# Fitting a nanobody to an ArsR-type protein

The nanobody covers a mostly helical surface on an HTH arsR-type domain-containing protein from Taibaiella soli. Small hydrophobic side chains and tyrosines lie there beside a cluster of acidic residues. Every structure and binding effect described here is inferred by computation, and none has been observed.

Target sequence: MFFQIYHSAFLNFMKLVSAYFLRQNLHMDSTHSFTKYQNDLAGIARVIAHPARIAILQYLSAVHDASFDYILDDLELEPEALGVHLKELENSGFIRKIKQDEDFHYFIDTLSWNKCKEILMGFFKEVPKNNNRCD

Starting nanobody: QVQLVETGGGLVQAGGSLRLSCAASGNTTIPGLMGWFRQAPGKQRELVAAIKVLGSTKYADSVKGRFTISRDNTKGSVYLQMNSLKPEDTAVYYCAASDRGSFGSEYEYWGRGTQVTVSS

Here is the predicted structure of the unmutated complex.
């Protein structure tokens, strides 16, 4: 069963959903069964709910890529805190790292960025109906 | 290699204003730190203001409240708005940049300087 993407902002599915698809959803939430969309949106919100992670993303947007030390120099964070934030961003897919010379360089994953933008903006585009109260 | 070119220097009366501009060119990556230094005759070169990629700034005490540094990361440019100028601000002003973003970083790239003269 396949639905229009516009109506599918809150969808669930599918014939290939069989045991494999259900196993992946149960692995992700042992107490509740939320949709993939609900989980994806919550994950995005969690990652960007820290000013340090926002600043890291803004910095990498401006400079394209940077090593740990270059990021540390600009953001004035403790090294351990920066390491935690970079790991969070990498695990979420917002950034990637590559080994360049003897260092790792971090950069924004443009595909993941655009997908996250679409999900987040899409959630807020649907204004609740009957929201017509004014003073 | 980053090349820095200053413009906007000149002669101005005390209490006046002047805006310095500096464009960085010759590479694809913007500098981590950009700043303005000045050197008056017979004096050591001193930091006037510095600015990081995301807009954090540092000023010399002698210019706080009168000077404003800004940068345009799209153009790779840095600017210094100088208001309420005093004769003591007379100096050669140098644009400088570093690939590193710490305010304590050594500046690797320097412009040729532009003369600012403030008359009584």
């Amino acid at each position: 069963m396949f639905f229009q993407i516009y109506h599918s902002a809150f969808l669930n599915f599918m014939k290939l959903v069989s045991a494999y698809f259900l196993r992946q959803n149960l692995h992700m939430d042992s107490t509740h069964s939320f949709t993939k969309y609900q989980n994806d949106l919550a994950g995005i919100a969690r990652v960007i709910a820290h000013p340090a992670r926002i600043a890291i993303l803004q910095y990498l947007s401006a400079v394209h890529d940077a090593s740990f030390d270059y990021i540390l120099d600009d953001l004035e964070l403790e090294p351990e805190a920066l390491g935690v934030h970079l790991k969070e961003l990498e695990n979420s897919g917002f950034i990637r790292k590559i080994k360049q010379d003897e260092d790792f360089h971090y950069f924004i994953d443009t595909l993941s960025w655009n997908k996250c933008k679409e999900i987040l903006m899409g959630f807020f585009k649907e204004v609740p109906k009957n929201n017509n109260r004014c003073d | 290699q980053v090349q820095l070119v200053e413009t906007g220097g000149g002669l101005v009366q005390a209490g006046g204003s002047l805006r310095l501009s500096c464009a960085a060119s010759g590479n694809t990556t913007i500098p981590g730190l950009m700043g303005w230094f000045r050197q008056a005759p017979g004096k050591q070169r001193e930091l006037v203001a510095a600015i990081k990629v995301l807009g954090s700034t540092k000023y010399a005490d002698s210019v706080k409240g009168r000077f404003t540094i800004s940068r345009d990361n799209t153009k790779g440019s840095v600017y210094l708005q100088m208001n309420s100028l005093k004769p003591e601000d007379t100096a050669v002003y140098y644009c400088a940049a570093s690939d590193r973003g710490s305010f304590g970083s050594e500046y690797e790239y320097w412009g040729r300087g532009t003369q600012v003269t403030v008359s009584s």

Numbering runs sequentially along each chain, without an antibody scheme. Residues belong to the nanobody unless marked as the target's, and CDR1, CDR2 and CDR3 are its binding loops. Each design is made from and compared with the best one so far, called the parent.

## CDR3 and the acidic cluster

What does R100K do to a CDR3 arginine that rests against target Y70 and forms a salt bridge with target D73? Predicted affinity is far lower, and the nanobody has no reliable placement. Lysine keeps the positive charge, so arginine's reach or its broad, flat guanidinium group probably matters too.

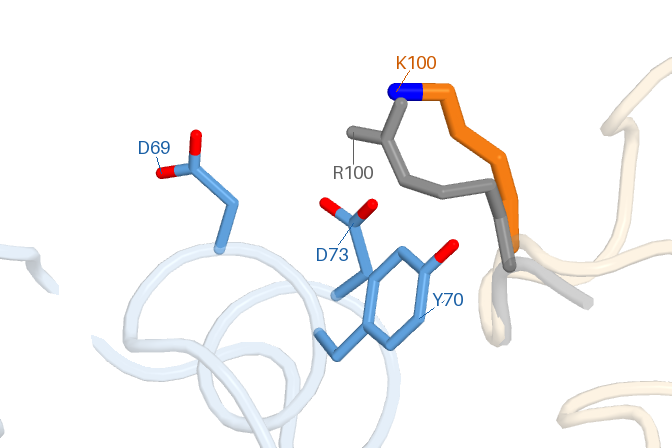
R100K beside target D69, Y70 and D73, with the old side chain gray, the new one orange and target residues blue. Throughout, dashed lines are the polar contacts of just the one model drawn; the description keeps to bonds found in a majority of the models.

F103, in the same loop, only grazes target E76, so how does F103L fare? It is inferior by the score. Its binding position is uncertain, and so faint an original contact does not explain the loss.

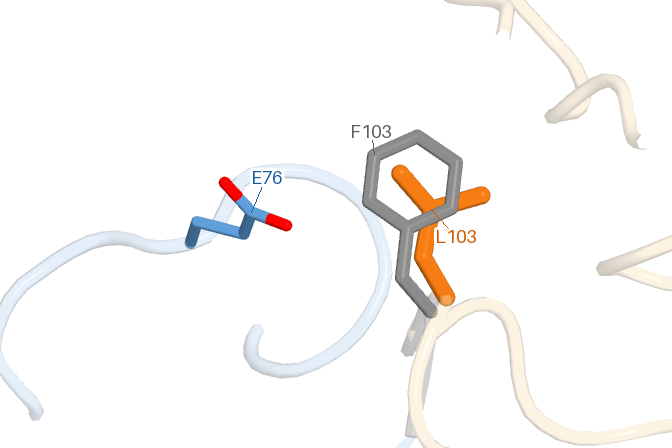
F103L near target E76.

What follows when G101A adds a methyl group to a residue that brushes target D73 and D74? The mutation is expected to reduce affinity sharply. No convincing complex emerges, perhaps because space is tight or the loop needs a backbone shape that glycine adopts more easily.

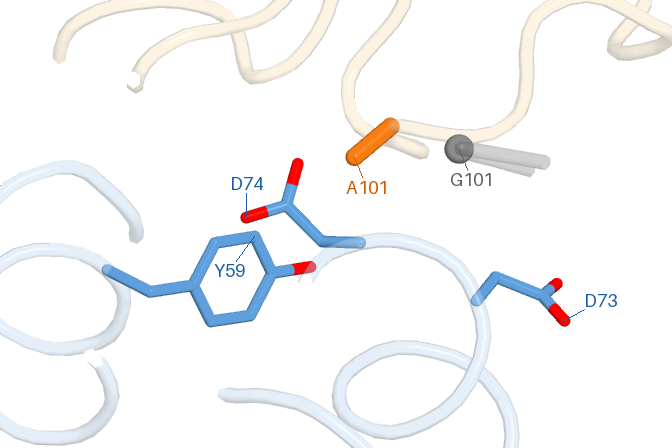
G101A with target Y59, D73 and D74.

How does a neutral amide, through R100Q, compare with the arginine against target Y70 and D73? This design is far inferior by the score and cannot be placed with confidence. Glutamine can form hydrogen bonds but no salt bridge, which likely contributes. The starting nanobody is still the parent.

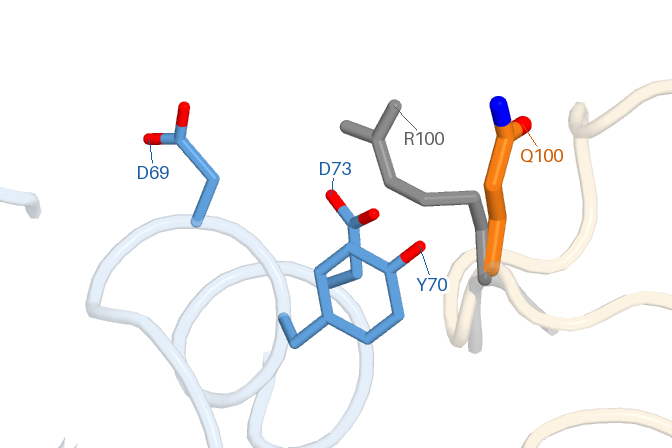
R100Q laid onto the parent's pose, with target D69, Y70 and D73.

## The CDR1 and CDR3 edges

In CDR1, T29 scarcely reaches target V63; what comes of T29R? Predicted affinity is higher, and this design becomes the parent. R29 makes a hydrogen bond to the backbone of D65, in a target loop. The longer side chain appears to span a gap that threonine cannot.

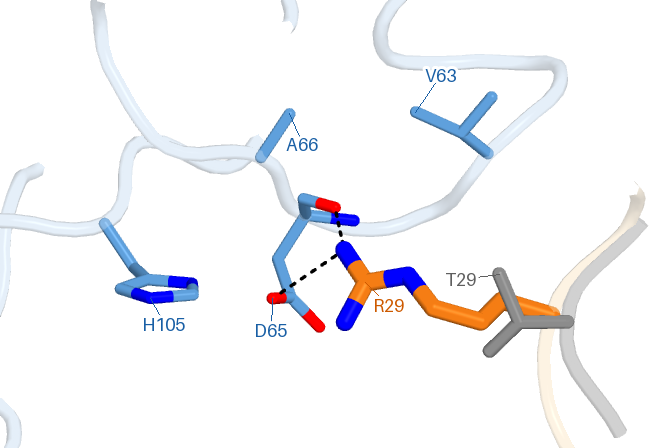
T29R among target V63, D65, A66 and H105.

Back in CDR3, what does F103V do at the glancing contact with target E76? It is expected to reduce affinity. Valine makes no lasting contact with the target. Together with the leucine result, this suggests that the position prefers a large aromatic ring to a smaller aliphatic group.

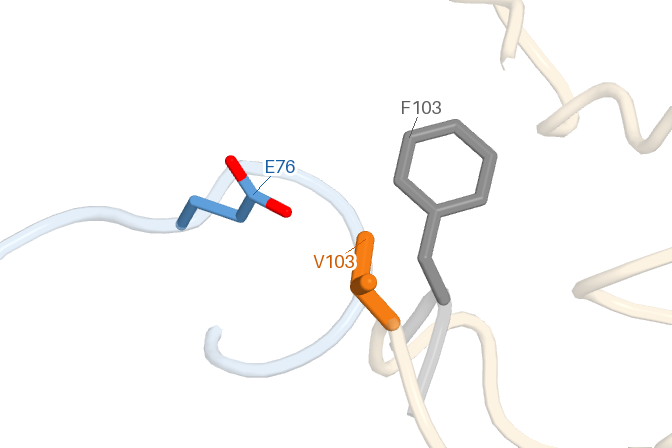
F103V near target E76.

## Around the target's tyrosines

L54 in CDR2 nestles against target A55, Q58 and Y59, so what happens with L54K? Predicted affinity is much lower, with no dependable pose. A likely reason is that lysine brings a charge, which is costly to take out of water, into a spot suited to nonpolar packing.

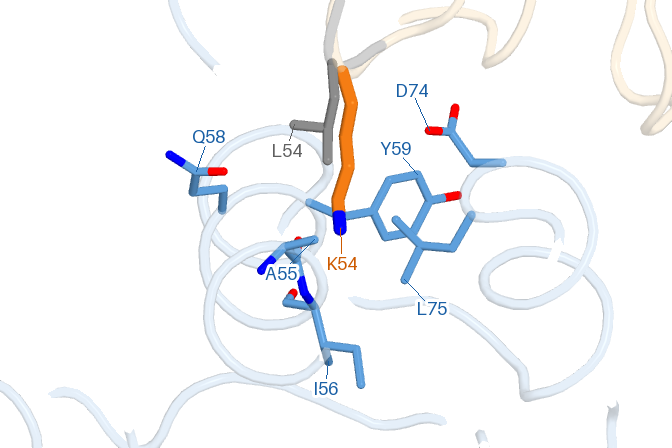
L54K laid onto the parent's pose, with target A55, I56, Q58, Y59, D74 and L75.

What if D99W puts a large ring where a CDR3 aspartate leans on target Y70? The design is about level by the score, and the parent keeps D99. Tryptophan lies against the same tyrosine, and R29 gains a hydrogen bond to the backbone of target V63, without a net benefit. Position 99 seems to tolerate very different side chains.

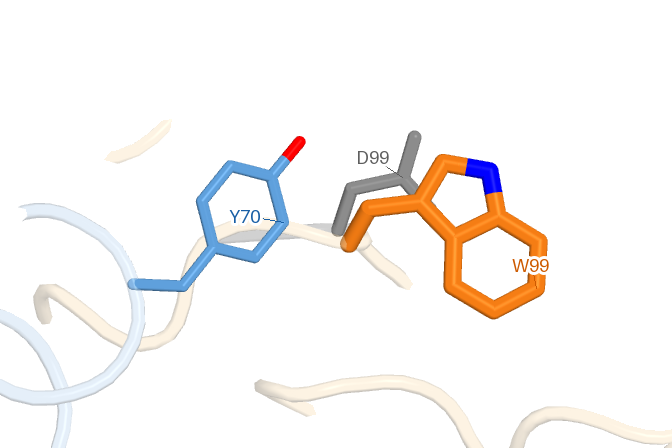
D99W beside target Y70.

In CDR2, K52 hydrogen-bonds to the backbone of target D73 and D74, lies against that D74 and forms a salt bridge with target E76. Its neighbor V53 contacts target Y59 and V63 and makes a backbone hydrogen bond to target D74. What do K52Q and V53S do together? They are expected to reduce affinity greatly, and the binding position becomes uncertain. The lost charge, the lost hydrophobic surface or both could be responsible.

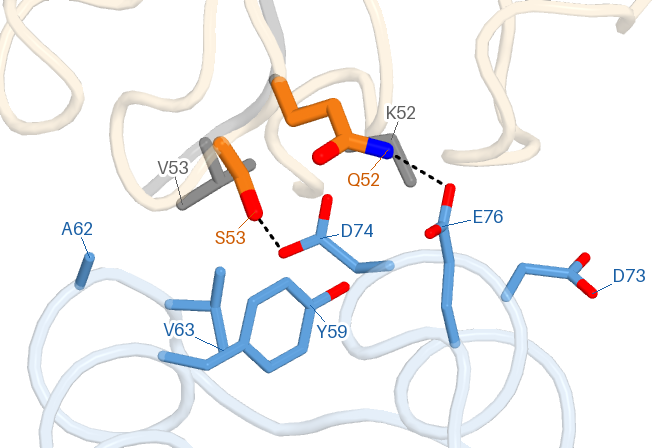
K52Q and V53S with target Y59, A62, V63, D73, D74 and E76.

How does R29Q with L54F fare, changing both the residue bonded to the backbone of target D65 and the one seated against target A55, Q58 and Y59? The pair is far inferior by the score and yields no trustworthy pose. Phenylalanine may be too bulky for the leucine's site, but its effect cannot be separated from the loss of the arginine.

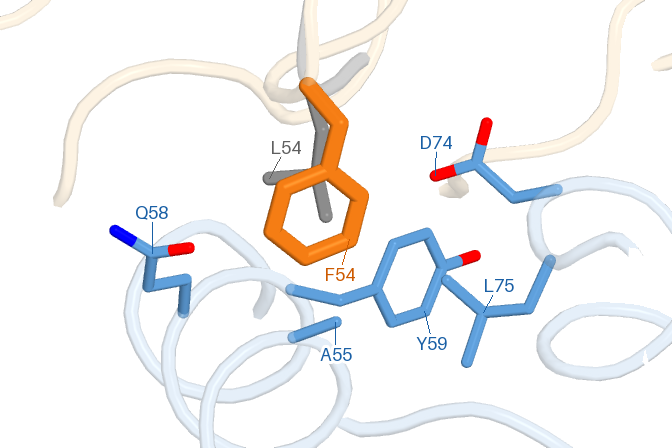
L54F with target A55, Q58, Y59, D74 and L75.

And L54N alone, at that same contact with target A55, Q58 and Y59? Predicted affinity is far lower, and again the complex is poorly defined. Asparagine is close to leucine in size but polar, which strengthens the inference that this site needs a hydrophobic group. The parent still carries only T29R.

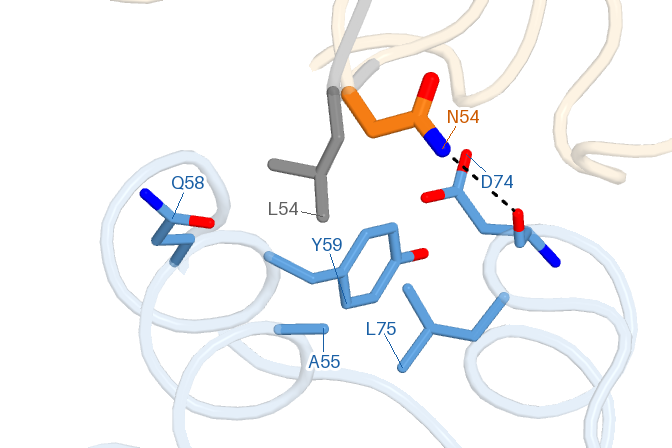
L54N with target A55, Q58, Y59, D74 and L75.

## CDR3 beside target D73 and E76

S102 now only skims target D73, as F103 does target E76; what is the effect of S102K with F103W? The design is superior by the score, and both mutations join T29R in the parent. K102 rests against target D73, and W103 forms a hydrogen bond with target E76.

Lysine's charge plausibly suits the acidic surroundings, although no salt bridge appears. Tryptophan stays aromatic while adding a ring NH that can donate a hydrogen bond, something phenylalanine, leucine and valine side chains lack. Neither mutation is tested alone, so the credit belongs to the pair.

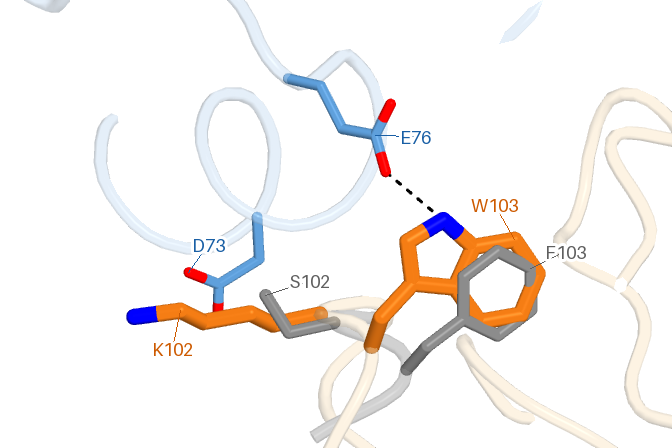
S102K and F103W beside target D73 and E76.

## CDR1 and CDR3 at target Y70

In this parent, R29 lies against target V63 and Y70 while bonding to the backbone of target D65. R100 also contacts target Y70 and keeps its salt bridge to target D73. What happens when R29N and R100N replace both? Predicted affinity is much lower.

N29 touches target H64 and hydrogen-bonds to the backbone of target H64 and D65, while N100 hydrogen-bonds to target D73. However, both contacts with target Y70 disappear, as does the salt bridge, and V53 loses its contact with target V63. The new hydrogen bonds apparently cannot repay the lost packing and charge.

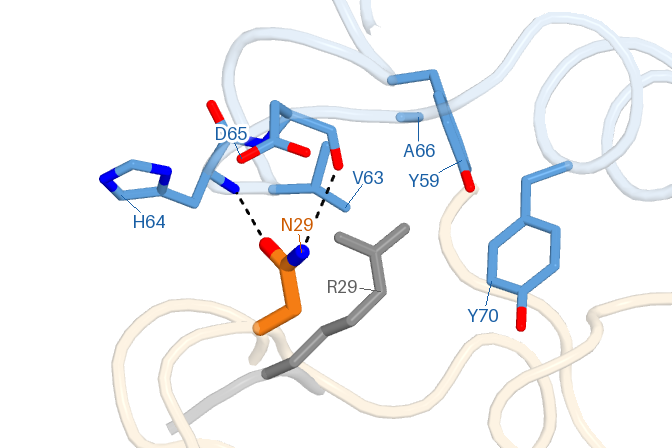
R29N with target Y59, V63, H64, D65, A66 and Y70.

What does R29S do by itself, where arginine meets target V63, Y70 and the D65 backbone? It is expected to reduce affinity. Serine only grazes target V63, and a backbone hydrogen bond gained between V53 and target D74 does not make up the difference. Like the original threonine, serine is probably too short.

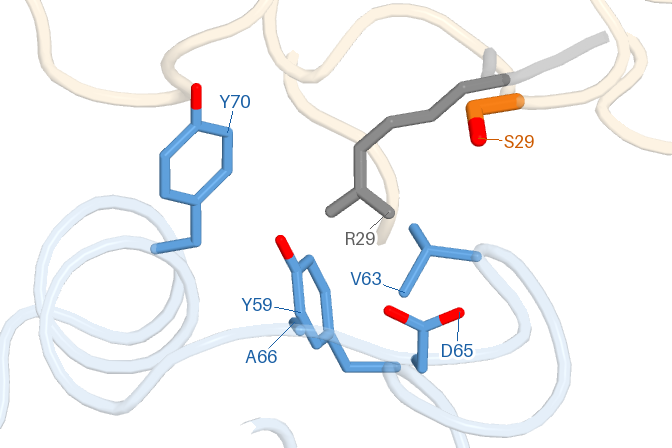
R29S with target Y59, V63, D65, A66 and Y70.

How does R100N fare alone, at the contact with target Y70 and D73? It is inferior by the score, though less so than when paired with R29N. Asparagine here stays against target Y70 but has no salt bridge to target D73, pointing to the charge pair as part of arginine's value.

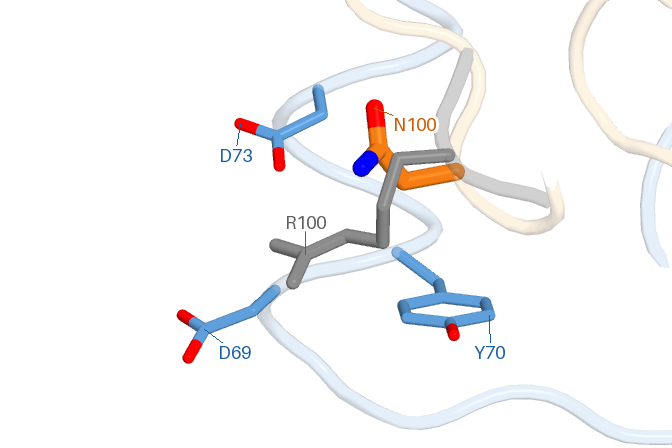
R100N beside target D69, Y70 and D73.

What about R100P, which puts proline in place of the arginine spanning target Y70 and D73? Predicted affinity is far lower, so the parent stays. No reliable pose is found. Proline cannot make the salt bridge, and its ring restricts the backbone, which may also distort CDR3.

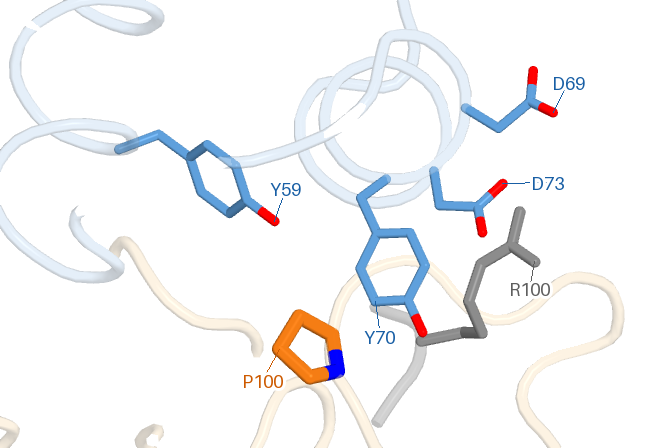
R100P laid onto the parent's pose, with target Y59, D69, Y70 and D73.

## The whole interface

The best design carries T29R, S102K and F103W. Its predicted affinity is far higher than the starting nanobody's, and its interface is modelled with moderate confidence.

Final nanobody: QVQLVETGGGLVQAGGSLRLSCAASGNTRIPGLMGWFRQAPGKQRELVAAIKVLGSTKYADSVKGRFTISRDNTKGSVYLQMNSLKPEDTAVYYCAASDRGKWGSEYEYWGRGTQVTVSS

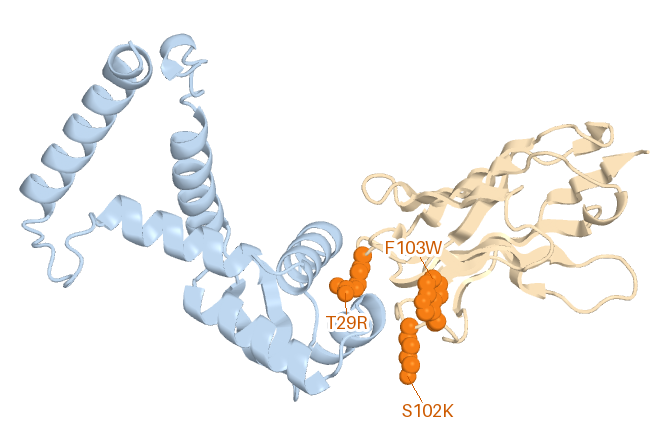
The final complex, with the target pale blue, the nanobody pale orange and the side chains that differ from the start as orange spheres.

The predictions favor a binder that combines hydrophobic packing with long, positively charged side chains. I30, V53 and L54 cover the target's helical stretch from A55 to V63, with the clearest evidence for a nonpolar residue at 54; I30 is untested. Arginine is favored at 29, where it reaches target V63, Y70 and the D65 backbone, and at 100, where it meets target Y70 and D73. K52, K102 and W103 appear to suit the acidic cluster, although their support, like that for V53, comes from paired mutations.

The predictions argue against a polar or charged residue at 54, a short one at 29 and a smaller aliphatic one at 103. They also favor keeping G101 and R100, where even changes as modest as alanine for glycine or lysine for arginine are expected to reduce affinity greatly.